User: The target is an inhibitor I9 domain-containing protein from Trichosporon asahii var. asahii.

Target sequence: MGDNQSAAGVNAADITGVIKFKKDASPESKQKTLDQIKKDGGKILKDDNVNNPIFSYAVAEISPDQFKNLSQSCADGHDCLDRVEEDKTMSI

Starting minibinder: EDLYEKLPKEFREVVEKFIKENPSSEIAKDIKEKIELRFSAKNKDKFYAKFNEIKEQKGEFSTADLIELLEALQ

The predicted pose of the binder on its target:
Amino acid sequence: MGDNQSAAGVNAADITGVIKFKKDASPESKQKTLDQIKKDGGKILKDDNVNNPIFSYAVAEISPDQFKNLSQSCADGHDCLDRVEEDKTMSI
Amino acid sequence: EDLYEKLPKEFREVVEKFIKENPSSEIAKDIKEKIELRFSAKNKDKFYAKFNEIKEQKGEFSTADLIELLEALQ
């Protein structure tokens, strides 16, 4: 058995996070942040509003540890990230 | 008295319940404030259409859905 068993990906249900960027962050800094998220194992689900002047954001699937680290970075004054929150749902 | 109540009552109740159930969500509070500032007679029909679409298709609202409602208020 030479194949890696990680294909069992039982934790495919990472946290879906809404990643809000600072209004004055440059497009380059936002893209670097998204690239770092991908490099750390995150999956970008939506990035077509990253430079939206009304609400600059992306949506990503990330691990719980990555979510915690990103949230802490926001609290510590990240240059680019404003806030990261779980994309929670409510029944009507 | 009604001068300060522009948003549809049904939407206000949904978003207030969302915030009450998710008190740590600053994004939801920010979106609510932005919607309140932008909501007008000019864009209310687009807002209602999107709000009802989400209700009919999903029966639930997420943070991402609230952002889409804000985007409808161009």

How does the binder sit?

Advisor: Its short strand pairs with the target's tail through backbone hydrogen bonds to target M90 and I92. Its first helix also covers target M90, while its second and fourth flank target F55. Every structure and outcome here is computed, not measured.

User: The first trial edits the binder with E71->Q. What happens?

Advisor: E71 hydrogen-bonds to target N49 and Y57. Against the starting design, our incumbent, the edit is computed to be neutral. Q71 bonds to target N52 instead, perhaps an even trade.

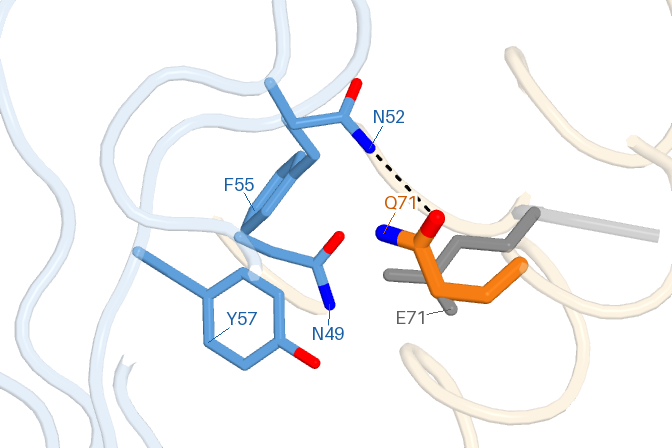
E71->Q beside target N49, N52 and Y57, with the old side chain gray, the new orange and target residues blue. These views use one predicted model apiece and draw its polar contacts as dashes; the text goes by what most predictions agree on, which may be fewer bonds.

User: What about S25->H, I27->V and E60->H together?

Advisor: S25 hydrogen-bonds to target E85, I27 nestles among target V18, K20, F55, R83 and E85, and E60 touches target T89. The combination is computed to be unfavorable. No reliable placement emerges, so contacts cannot explain why.

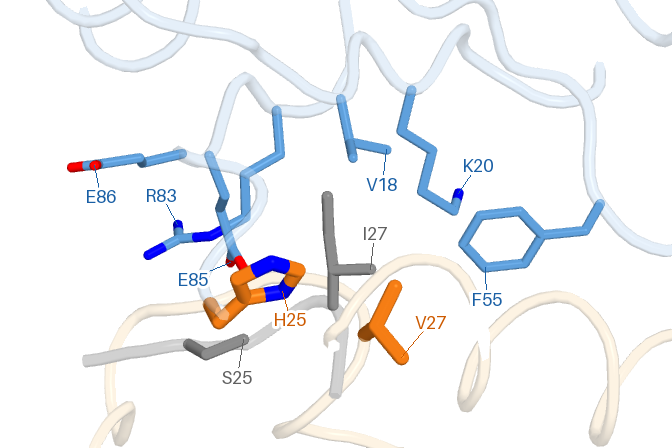
I27->V and S25->H overlaid on the incumbent's pose, near target V18, F55 and E85.

User: And R38->Q?

Advisor: R38 leans on target I54 from the second helix. The computed effect is neutral. Q38 makes no lasting contact, suggesting that this one is dispensable.

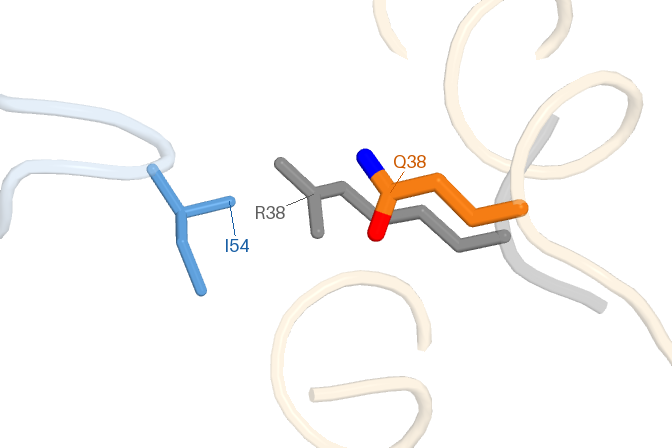
R38->Q beside target I54.

User: How do R38->H, G59->V and I67->V fare?

Advisor: R38 touches target I54, G59's backbone bonds to target I92, and I67 meets target F55 and Y57. Together they are computed to make little difference. All those contacts survive, which probably explains the tolerance.

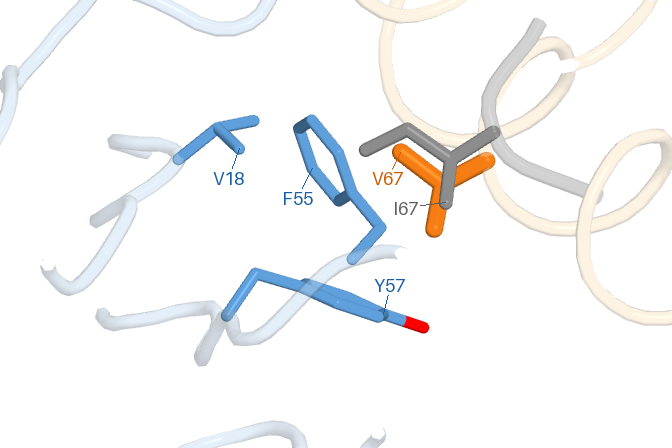
I67->V with target V18, F55 and Y57.

User: What of S25->N, K34->R and K55->S?

Advisor: The original residues contact target E85, F55 and I92, respectively. This trial is computed to be strongly unfavorable. The binder's position becomes uncertain, and no single edit can be blamed.

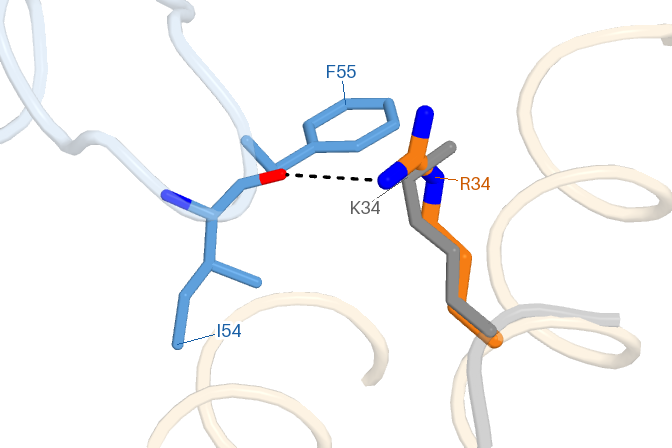
K34->R near target I54 and F55.

User: And E60->Q alone?

Advisor: E60, in the binder's strand, rests against target T89. Removing its charge is computed to be neutral. Q60 only grazes the target's tail, so this side chain probably contributes little.

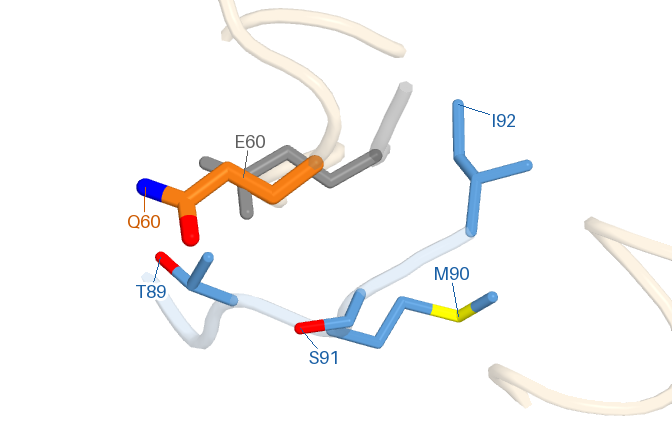
E60->Q alongside target T89 through I92.

User: What do S24->K, A64->I and I67->L do?

Advisor: Loop residue S24 brushes target R83 and E85. In the fourth helix, A64's backbone bonds to target D87, and I67 touches target F55 and Y57. The set is computed to be strongly favorable and becomes the incumbent. I64 keeps the backbone bond and adds packing against target V59 and D87, while binder T63 gains a hydrogen bond to target K88's backbone. L67 retains the same partners, and K24 skims target E85. The larger hydrophobic side chain at 64 may fill spare room, although no variant isolates it.

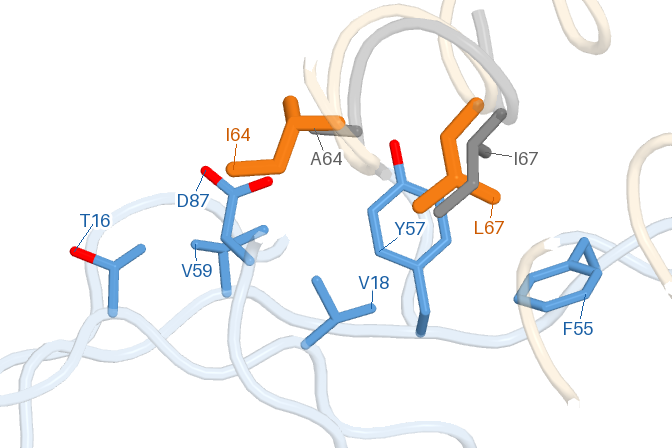
A64->I and I67->L among target F55, Y57, V59 and D87.

User: What about F61->I?

Advisor: F61 pairs its backbone with target M90 and lies against target I92. This edit is computed to be strongly favorable and joins the incumbent. I61 preserves both contacts and also packs against target M90, while binder Q74 gains a hydrogen bond to target N52. Beta-branched isoleucine suits strands and may fit better between these two hydrophobic side chains.

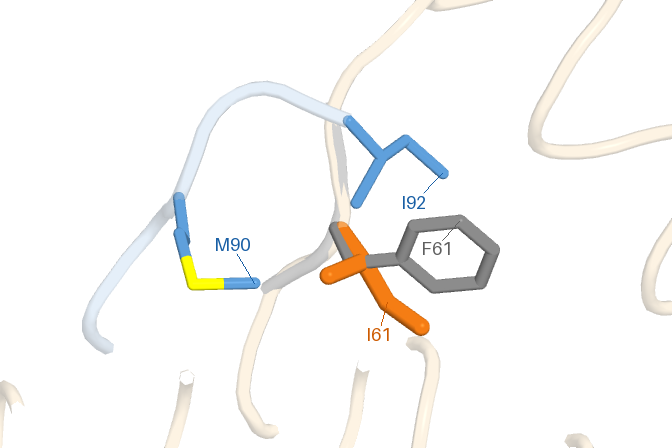
F61->I beside target M90 and I92.

User: And K17->R, E26->Y and E60->S?

Advisor: The old side chains touch target M90, R83 and T89, respectively. The result is computed to be neutral, so the incumbent stays. R17 adds a bond to target S91's backbone, Y26 keeps the existing contacts, and S60 hardly reaches the tail. These positions appear tolerant, though effects could cancel.

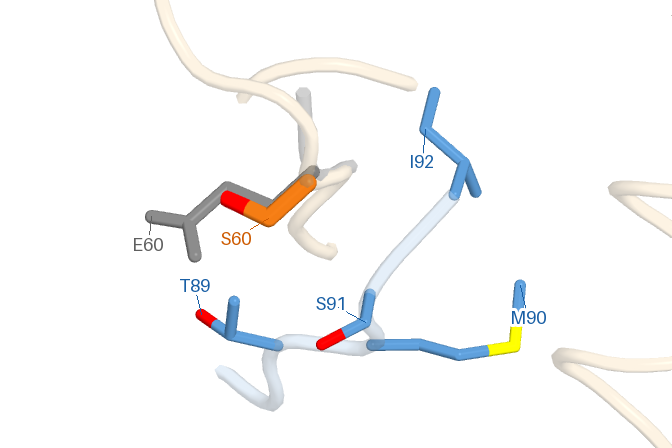
E60->S alongside target T89 through I92.

User: Suppose E60->S comes with D30->E and R38->L?

Advisor: E60 meets target T89, D30 target F55, and R38 target I54. The computed outcome is essentially unchanged. E30 adds a salt bridge to target K20, while L38 and S60 make only glancing contact. The bridge may be worth little, since pairing charges costs hydration.

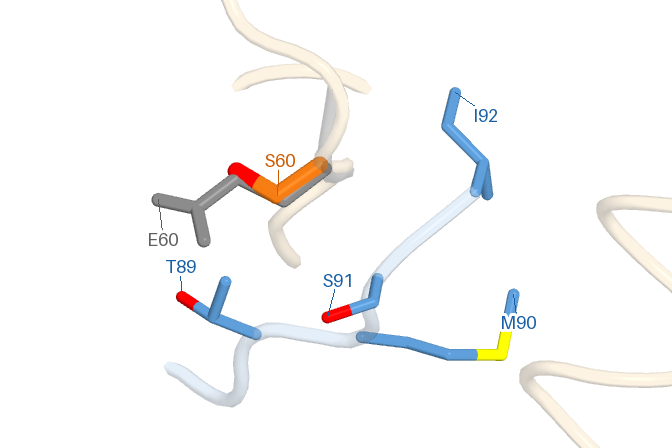
E60->S near target T89, M90, S91 and I92.

User: How does F18->M fare?

Advisor: F18, in the first helix, covers target K88 and M90. Methionine here is computed to be unfavorable. M18 touches target T89 and M90 instead, and binder I61 loses its packing against target M90. The rigid ring probably supports this patch better than a flexible chain.

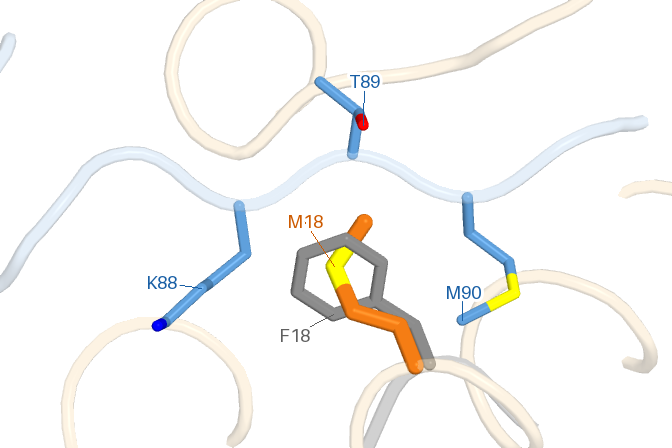
F18->M with target K88, T89 and M90.

User: What about I27->R, E60->S and S62->N?

Advisor: I27 occupies the pocket around target V18 and F55, while E60 and S62 touch target T89. These edits are computed to be strongly unfavorable, and no dependable bound arrangement emerges. Arginine plausibly suits neither the hydrophobic surface nor the positive charges of target K20 and R83, but its effect is not isolated.

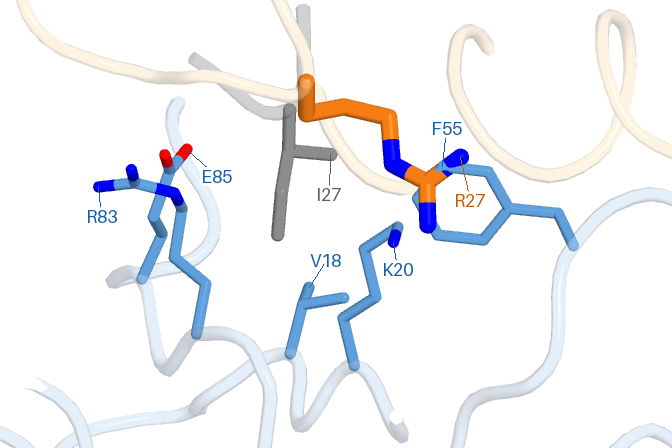
I27->R overlaid on the incumbent's pose, among target V18, K20, F55 and R83.

User: And I27->N, S62->D and E71->N?

Advisor: I27 fills that pocket, S62 touches target T89, and E71 bonds to target N49 and Y57. The trio is computed to be strongly unfavorable. N27 hydrogen-bonds to target R83 and E85 but loses target V18 and K20, and N71 switches to target N52. D62 brings negative charge near target D87, which loses its bond to binder I64. Lost packing and repulsion may both contribute.

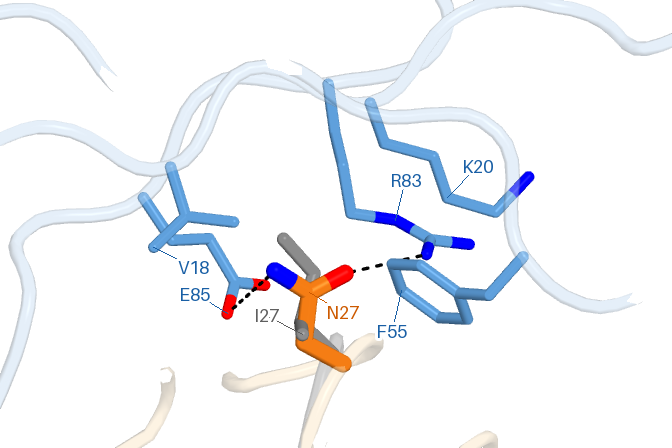
I27->N among target V18, K20, F55, R83 and E85.

User: What follows from F18->K, N22->Q and T63->K?

Advisor: F18 covers target K88 and M90, and N22 touches target K88. T63 sits against target V18 and bonds to target D87 and K88. The outcome is computed to be strongly unfavorable. K63 forms a salt bridge with target E85 but gives up target V18 and K88. K18 bonds to target K88's backbone, while Q22 only brushes that residue. The new polar contacts seemingly cannot replace the close fit.

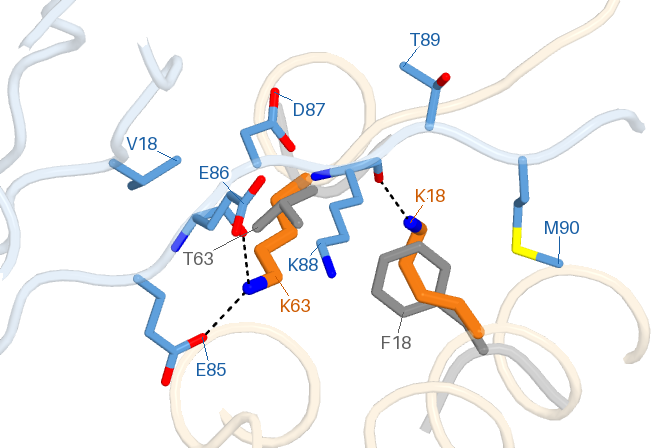
T63->K and F18->K near target V18, E85, D87, K88 and M90.

User: How about E26->L, D30->N and F51->L?

Advisor: E26 contacts target R83 and E85, D30 touches target F55, and F51 has no stable target partner. Together the edits are computed to be strongly unfavorable. L26 and N30 keep those contacts, N30 adds target K20, and L51 stays clear. With mixed gains and losses elsewhere, the contacts offer no clear cause. Removing two acids near target K20 and R83, or disturbing the binder's fold, might matter.

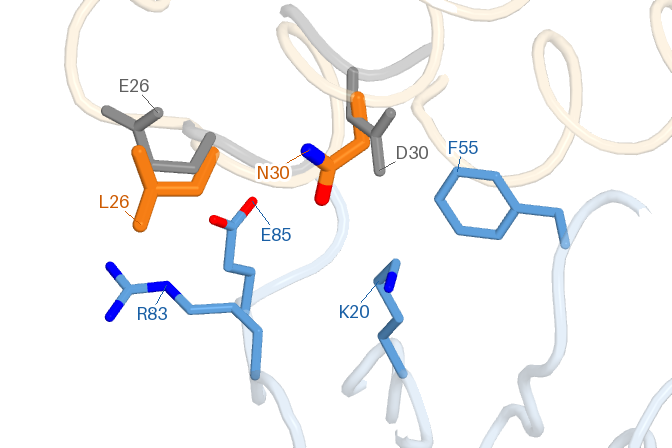
E26->L and D30->N beside target K20, F55, R83 and E85.

User: And N22->E?

Advisor: N22 rests on target K88 from a loop. Glutamate is computed to be unfavorable. E22 still touches that lysine but forms no salt bridge. Binder I61 loses packing against target M90, and binder Q74 its bond to target N52, suggesting a subtle shift in fit.

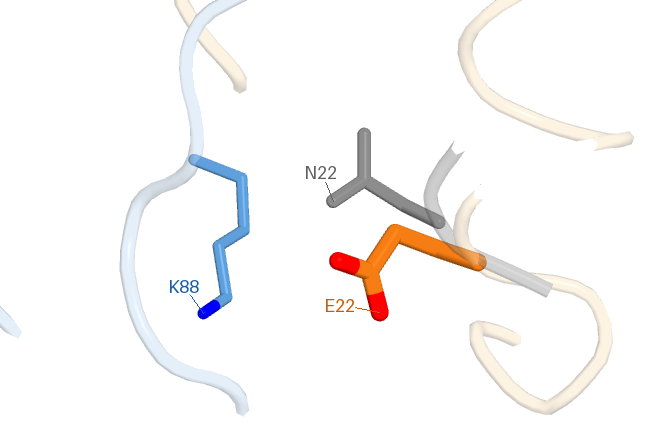
N22->E beside target K88.

User: Which design is best overall?

Advisor: The incumbent carrying S24->K, F61->I, A64->I and I67->L is computed to be strongly favorable relative to the start, with a confidently predicted interface.

Its sequence: EDLYEKLPKEFREVVEKFIKENPKSEIAKDIKEKIELRFSAKNKDKFYAKFNEIKEQKGEISTIDLLELLEALQ

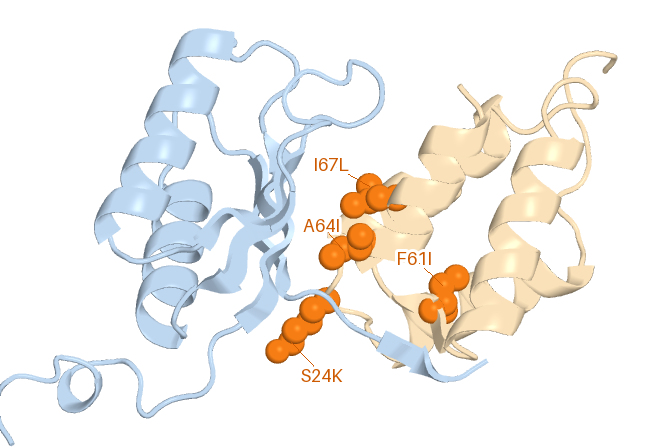
The whole complex, with the target pale blue, the binder pale orange and side chains changed from the start as orange spheres.

User: What does this target want from a binder?

Advisor: The predictions favor backbone pairing surrounded by fitted hydrophobic side chains. Binder positions 59, 61, 63 and 64 hydrogen-bond along target D87 through I92. The clearest preferences, from single edits, are isoleucine over phenylalanine at 61, phenylalanine over methionine at 18, and asparagine over glutamate at 22.

Combined edits suggest, less firmly, isoleucine at 27 against target V18 and F55, compact threonine at 63, isoleucine at 64 reaching target V59, and an aliphatic residue at 67 against target F55 and Y57. Binder positions 38, 60 and 71 each tolerate glutamine.

The predictions also tentatively discourage polar residues at binder position 27, lysine at 18 or 63, an acid at 62, and removing both acids at 26 and 30. Extra hydrogen bonds or salt bridges do not appear to repay lost packing.